# Fitting a minibinder to a charge-rimmed patch on acylphosphatase

A small hydrophobic patch surrounded by charges asks two things of a binder: nonpolar side chains that fit the middle, and polar ones that complement the rim. The site on this acylphosphatase from Bacteroidota posed that problem across a surface of helices and strands. The structures and binding outcomes below all came from computer modelling, with nothing measured at the bench.

Target sequence: MEHINITISGRVQGVWFRKYTQTQAIKLGIKGFVKNLPDGSVYAEAEAEQPILDRFIAWCYVGSPLSSVKEVKWEQGDVQHFSAFEIR

Starting binder, 92 residues: SLKGLSEEEKKELFQIALGVVRAWLKEAFGEKVTKKVIKKLKKLSKKQKEQFIEMVLQALRENAKLNNASPEVRREFRKKFVERVMKWLEQQ

A model of the two together, with the target as the first chain:
Amino acid sequence: MEHINITISGRVQGVWFRKYTQTQAIKLGIKGFVKNLPDGSVYAEAEAEQPILDRFIAWCYVGSPLSSVKEVKWEQGDVQHFSAFEIR
Amino acid sequence: SLKGLSEEEKKELFQIALGVVRAWLKEAFGEKVTKKVIKKLKKLSKKQKEQFIEMVLQALRENAKLNNASPEVRREFRKKFVERVMKWLEQQ
């Protein structure tokens, strides 16, 4: 069980990014949340085994169909034990 | 490793890996080169596609080590990775 904090930059708000992220997370069995930040980026925290998180990170570089992802930055964090994957 | 993934999961992961490389190729070399390389990647065998996926996943792990590097260093990493993909393709 690992935890990542991830920030996605680019044209990533107003393009259903959070909904597509939740769908991907649920498909992969990932718990956590995703939200929009005031600076226009999307922020997520995700918990799963590292190979599953690697697939999720790769998806974030592609993003939703209407998005244009410029940067993805992630780092390890402390496990929080999320029970679901929420849009916040 | 891709062990334990269904054929559908591997196909999806290949499309994701193509998306990453498409974006990085476009950044470094523009549309013409990108279209040419993507066409070659789509023609890979099943075993070669799995190798390509592993290359991309490893690159994404290495990319995270550059979170605090300058935008130029991060851009150069992306360029060098897609150059490695193109060189690998020539050997297939």
């Amino acid at each position: 069980m690992e935890h990542i904090n991830i920030t996605i930059s680019g044209r990533v708000q107003g393009v259903w990014f959070r909904k597509y992220t939740q769908t991907q997370a649920i498909k992969l069995g990932i718990k956590g949340f995703v939200k929009n930040l005031p600076d226009g980026s999307v922020y997520a925290e995700a918990e799963a085994e590292q190979p599953i998180l690697d697939r999720f990170i790769a998806w974030c570089y592609v993003g939703s169909p209407l998005s244009s992802v410029k940067e993805v930055k992630w780092e390890q964090g402390d496990v929080q034990h999320f029970s679901a994957f929420e849009i916040r | 490793s891709l062990k334990g993934l269904s054929e559908e999961e591997k196909k999806e992961l290949f499309q994701i890996a193509l998306g990453v490389v498409r974006a990085w190729l476009k950044e470094a070399f523009g549309e013409k080169v990108t279209k040419k390389v993507i066409k070659k990647l789509k023609k890979l065998s099943k075993k070669q596609k799995e190798q390509f996926i592993e290359m991309v996943l490893q690159a994404l792990r290495e990319n995270a080590k550059l979170n605090n590097a300058s935008p130029e260093v991060r851009r150069e990493f992306r360029k060098k990775f897609v150059e490695r993909v193109m060189k690998w393709l020539e050997q297939q």

The target offered Ile57, Ala58, Trp59, Tyr61 and Trp74 for packing, bordered by Lys27, Asp54, Arg55, Glu71 and Lys73. The binder met them mainly with helices 1, 3 and 4. Each design was compared with its parent, the best design up to that point.

## L60I

L60I, in binder helix 3, made predicted binding stronger. Leu60 had rested against the target's Ala58 and Tyr61, and isoleucine kept both while also reaching Ile57. Its earlier branch point may have suited this hydrophobic surface. This design became the parent.

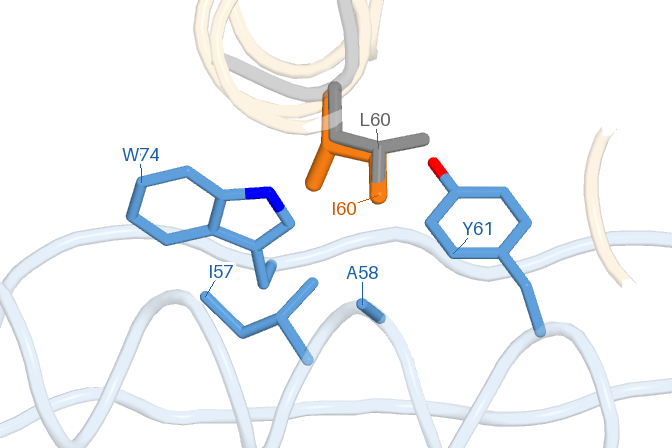
L60I beside target Ile57, Ala58, Tyr61 and Trp74, with the old side chain gray, the new one orange and target residues blue. The close-ups each come from a single predicted structure, whose polar contacts are dashed; the text counts only contacts that most of the models share.

## L57F

The calculation disfavored L57F, also in helix 3. Leu57 had only grazed the target's Asp54 and Ala58, whereas phenylalanine pressed against both and Arg55. Binder Val20 gained contact with target Ala58, but binder Ile16 lost target Trp59. The ring may have shifted the packing nearby.

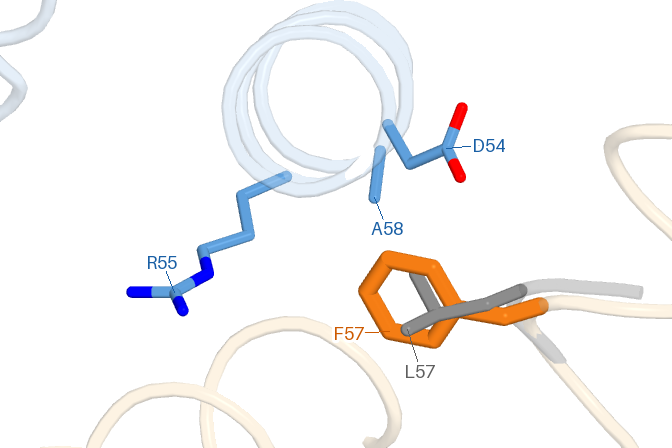
L57F with target Asp54, Arg55 and Ala58.

## N63H

N63H brought a predicted gain. Asn63, in helix 3, had hydrogen-bonded to the target's Tyr61. Histidine kept that bond and added packing against the tyrosine, plausibly because its flat, polar ring can do both jobs. The swap was carried forward.

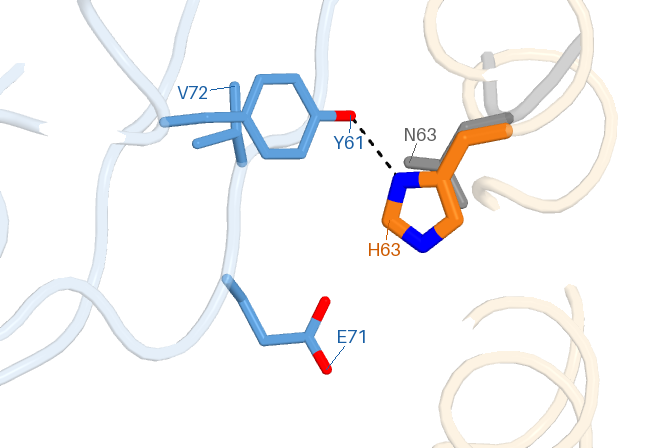
N63H with target Tyr61, Glu71 and Val72.

## E9F, E12V, L13Y and R61M

Together, E9F, E12V, L13Y and R61M scored far below the parent. They removed the salt bridges from binder Glu9, Glu12 and Arg61 to target Arg55, Lys27 and Asp54, respectively, and enlarged the leucine touching Arg55. No reliable bound arrangement emerged, so the cause could not be localized.

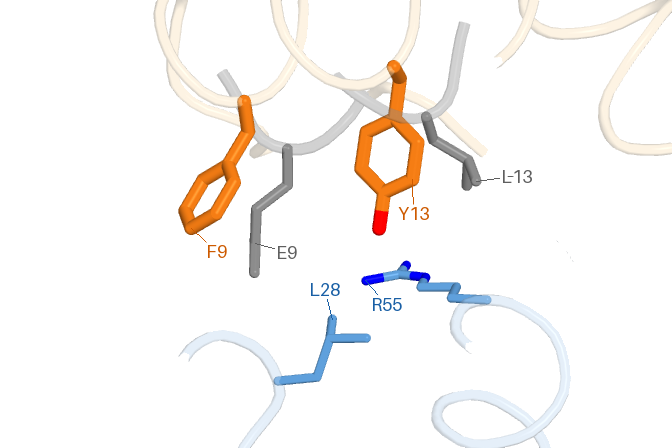
L13Y and E9F near target Leu28 and Arg55.

## R61K

R61K left predicted binding about the same. Lysine took over the arginine's salt bridge from helix 3 to the target's Asp54, suggesting that either positive group would serve. The parent stayed.

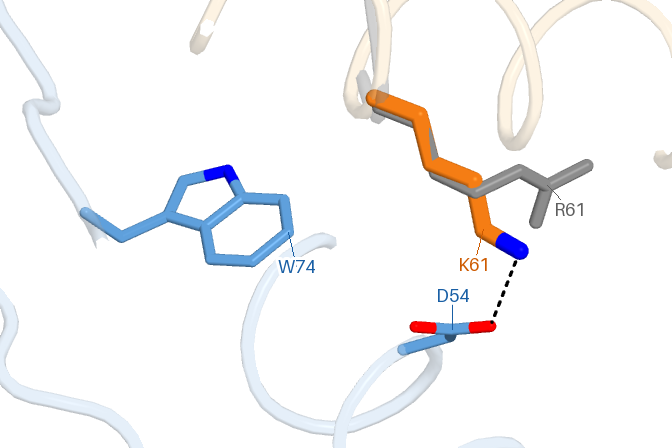
R61K with target Asp54 and Trp74.

## R61Q

R61Q scored level with the parent and was not kept. Glutamine replaced the salt bridge to target Asp54 with a hydrogen bond and leaned against target Trp74. A neutral polar side chain could apparently stand in for the charge.

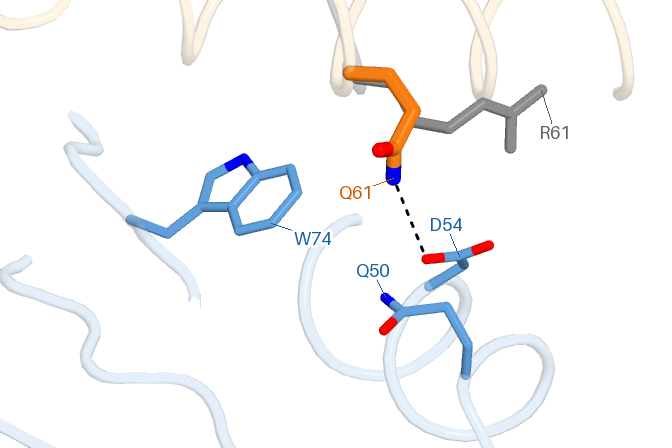
R61Q among target Gln50, Asp54 and Trp74.

## G19A

Predicted binding weakened with G19A, in helix 1. Gly19 had scarcely met the target's Val62. The added methyl group packed against it, but binder His63 stopped packing on target Tyr61, as though the new contact had nudged the binder out of place.

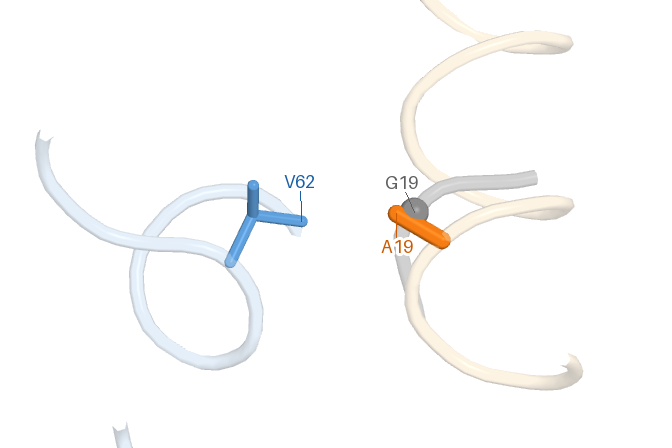
G19A opposite target Val62.

## G19V

G19V also gave a predicted loss. Valine contacted target Val62, as binder Ile16 now did. However, binder His63 lost both its packing and its hydrogen bond with target Tyr61, and binder Asn67 lost its backbone hydrogen bond to target Lys73. Glycine probably allowed a close approach that either side chain obstructed.

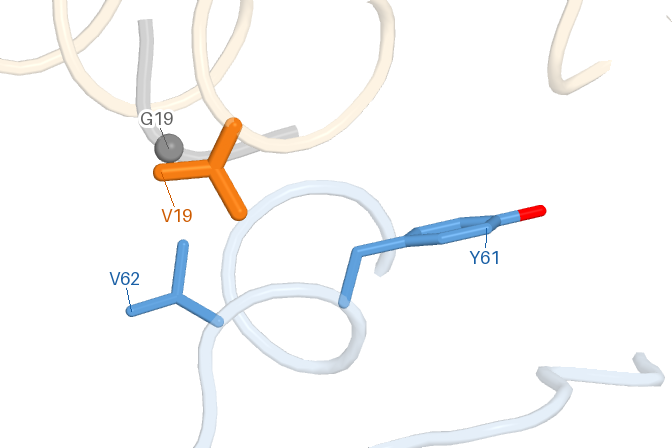
G19V with target Tyr61 and Val62.

## I16V

The calculation was essentially indifferent to I16V. Although a carbon smaller, valine still reached from helix 1 to the target's Ala58 and Trp59, which likely explained the tolerance. The parent retained isoleucine.

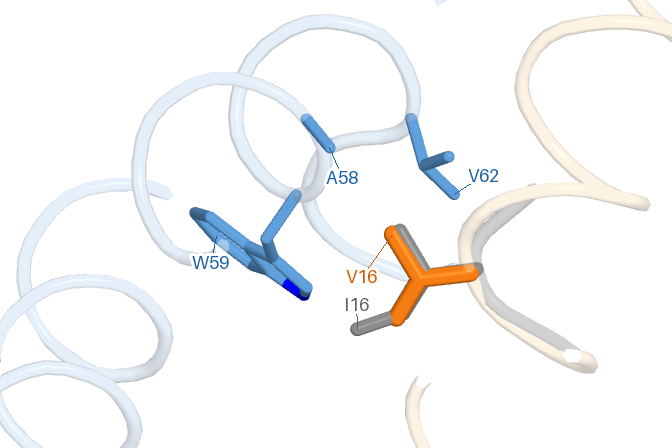
I16V with target Ala58, Trp59 and Val62.

## E9Y, L13R, A64H and R74L

Combining E9Y, L13R, A64H and R74L produced a large predicted loss. The swaps removed salt bridges to target Arg55 and Glu71, introduced a positive charge near Arg55, and put a ring where binder Ala64 had met target Trp74. Any could have contributed, and the model found no convincing way to seat the binder.

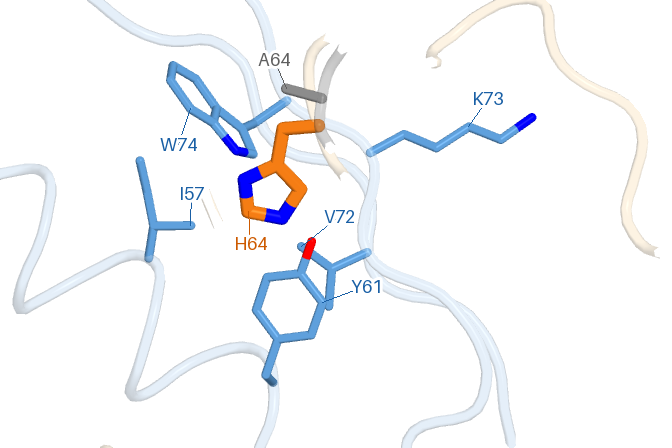
A64H, laid onto the parent's pose, near target Ile57, Tyr61, Val72, Lys73 and Trp74.

## E12D

E12D made no appreciable difference to predicted binding. The shorter acid still formed the salt bridge from helix 1 to the target's Lys27, so exact length seemed unimportant. Glutamate remained in the parent.

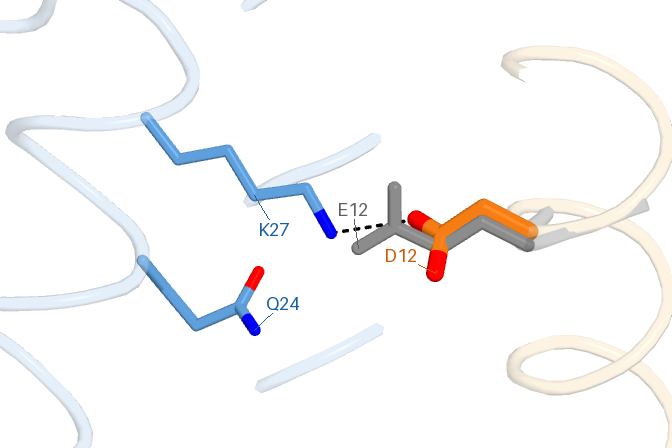
E12D with target Gln24 and Lys27.

## R74D

Predicted binding was much weaker with R74D, in helix 4. Arg74 had paired with target Glu71 and lain against target Lys73 despite their like charges. Aspartate instead faced Glu71 with another negative charge, a likely source of repulsion. Distant contacts changed too, including loss of the bridge between binder Glu9 and target Arg55. The parent was retained.

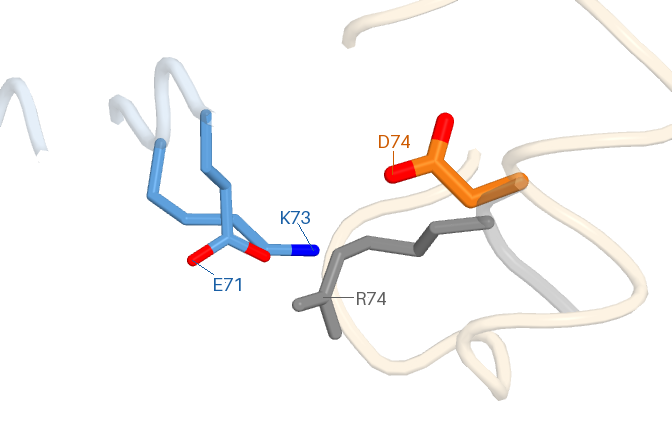
R74D with target Glu71 and Lys73.

## W24F, I60Y, H63L and R78Q

The set W24F, I60Y, H63L and R78Q was strongly disfavored by the calculation. Binder Phe24 and Leu63 still touched target Tyr61, and binder Tyr60 extended to target Trp74. But leucine could not supply histidine's hydrogen bond, and the bridges from binder position 78 to target Glu71 and from Glu9 to target Arg55 disappeared. Extra packing apparently did not compensate, though no swap could be singled out.

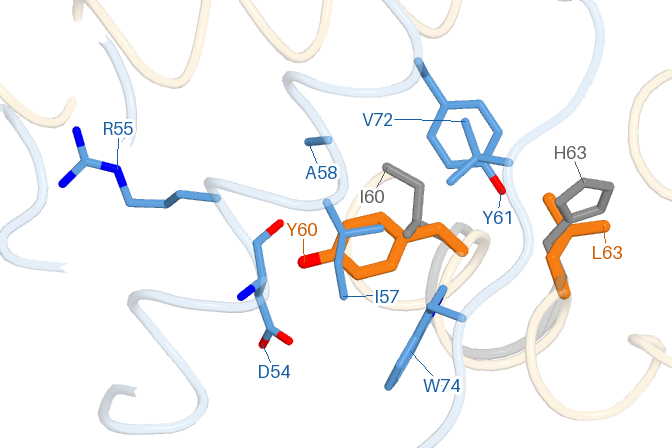
I60Y and H63L with target Asp54, Ile57, Ala58, Tyr61 and Trp74.

## L13R

On its own, L13R scored below the parent. Like leucine, arginine packed from helix 1 against the target's Arg55, but it was longer and brought a like charge close. Either feature could have been costly.

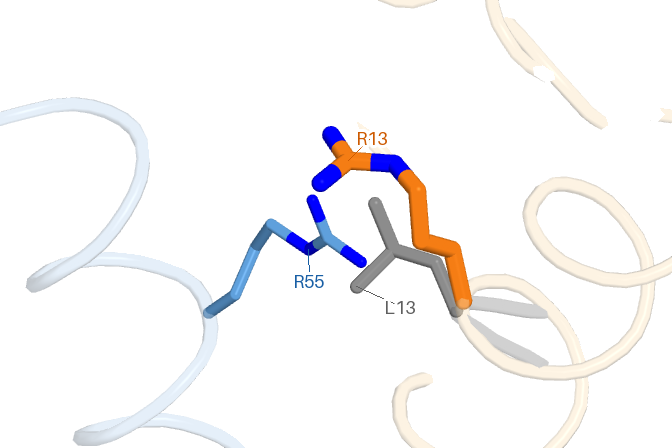
L13R beside target Arg55.

## I16M, I60L, H63K and R78D

A steep predicted loss followed I16M, I60L, H63K and R78D. Binder Met16 preserved the contacts with target Ala58 and Trp59, while Leu60 gave up target Ile57. Lys63 only brushed target Tyr61, and Asp78 abandoned the bridge to target Glu71. The individual costs could not be separated.

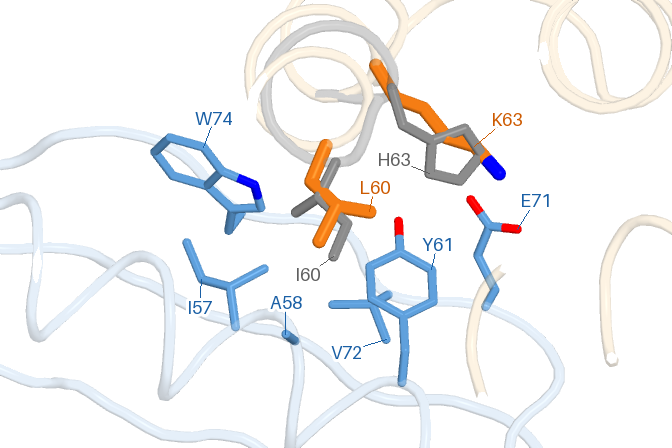
I60L and H63K with target Ile57, Ala58, Tyr61, Glu71 and Trp74.

## E12R, I60N, R61Q and A64V

With E12R, I60N, R61Q and A64V, predicted binding fell sharply. R61Q had been neutral alone. The others set a positive charge opposite target Lys27, an amide on the hydrophobic patch and more bulk against target Trp74. These were plausible liabilities, but the modelled placement was too uncertain to decide among them.

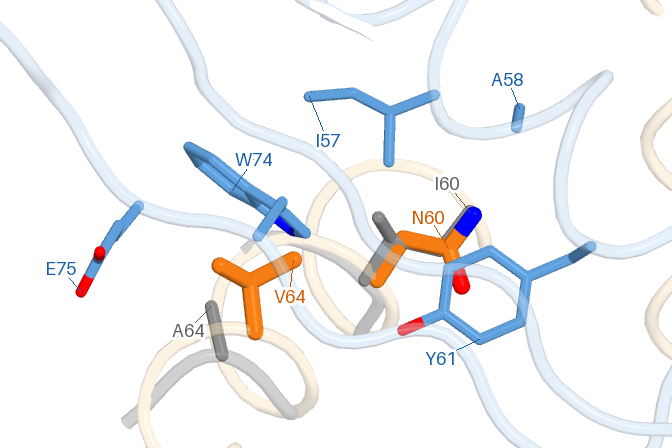
I60N and A64V, laid onto the parent's pose, near target Ile57, Ala58, Tyr61 and Trp74.

## E9D, I16V, I60V and R61S

The design carrying E9D, I16V, I60V and R61S scored far below the parent. Both valines kept their target partners, and binder Ser61 hydrogen-bonded to target Asp54. Yet binder Asp9 no longer bridged to target Arg55, Val20 lost target Tyr61, and Asn67 lost target Lys73. Shortening several side chains at once may have reseated the binder.

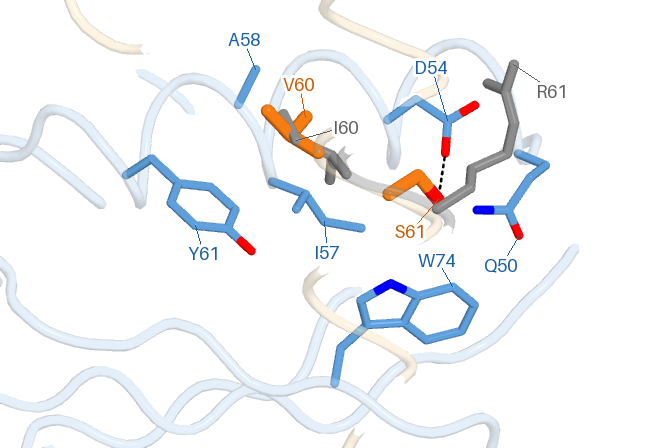
I60V and R61S with target Gln50, Asp54, Ile57, Ala58, Tyr61 and Trp74.

## K11E, V20I, I60L and R78E

The calculation favored K11E, V20I, I60L and R78E together, and this design became the parent. In helix 1, Ile20 added target Ala58 to valine's contact with Tyr61. Binder Leu60 lost target Ile57 but gained a backbone hydrogen bond to target Trp74. Neither Glu11 nor Glu78 held a steady target contact, and binder Arg75 took over the bridge to target Glu71 from position 78.

The gain belonged to the whole set. Because isoleucine had earlier scored above leucine at position 60, leucine's return was not necessarily helpful in itself.

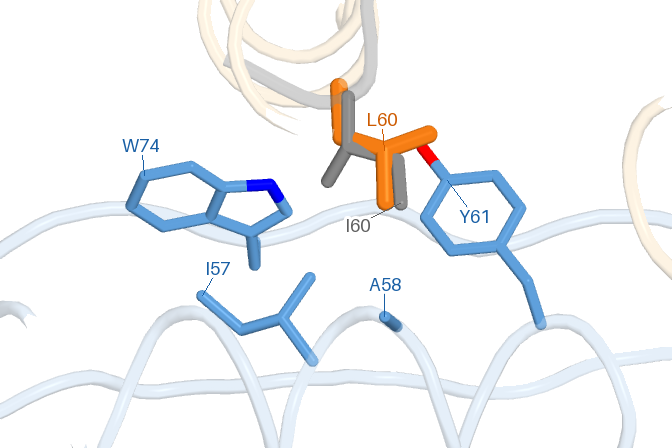
I60L with target Ile57, Ala58, Tyr61 and Trp74.

## L13Y

L13Y alone made predicted binding much weaker, and it was discarded. Tyrosine still packed against the target's Arg55, but binder Glu9 lost its salt bridge to that residue, perhaps crowded out by the ring. This swap may therefore have contributed to the earlier loss in which it took part.

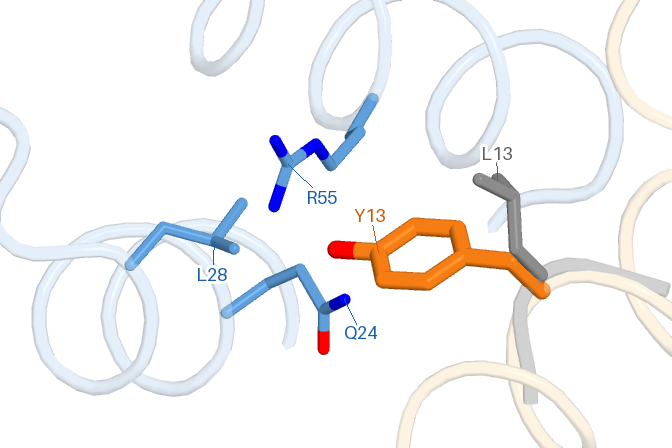
L13Y near target Gln24, Leu28 and Arg55.

## What this target wants from a binder

The best design carried K11E, V20I, N63H and R78E, with leucine restored at position 60. It scored far above the starting binder, and its interface was predicted with confidence.

Final binder: SLKGLSEEEKEELFQIALGIVRAWLKEAFGEKVTKKVIKKLKKLSKKQKEQFIEMVLQALREHAKLNNASPEVRREFEKKFVERVMKWLEQQ

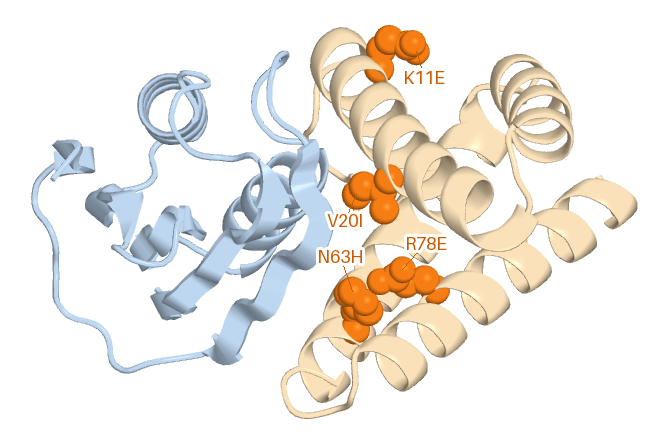
The final complex, with the target pale blue, the binder pale orange and side chains that differ from the start as orange spheres.

In the middle, the predictions favored medium-sized aliphatic side chains at binder positions 16, 20 and 60, covering target Ala58, Trp59 and Tyr61. That tyrosine also met binder Trp24 and His63, a polar ring able to pack and hydrogen-bond. Binder Ala64 and the loop residue Asn67 held target Trp74 and Lys73, though neither was varied alone.

On the rim, they favored complementary partners: binder Glu9 for target Arg55, either acid at position 12 for target Lys27, and arginines at 74 and 75 for target Glu71. Binder position 61 accepted arginine, lysine or glutamine opposite target Asp54.

The calculation disfavored replacing binder Gly19 with alanine or valine, Leu57 with phenylalanine, Leu13 with arginine or tyrosine, and Arg74 with an acid. Added bulk often made a new contact while costing an existing one, so each swap was best judged across the whole interface.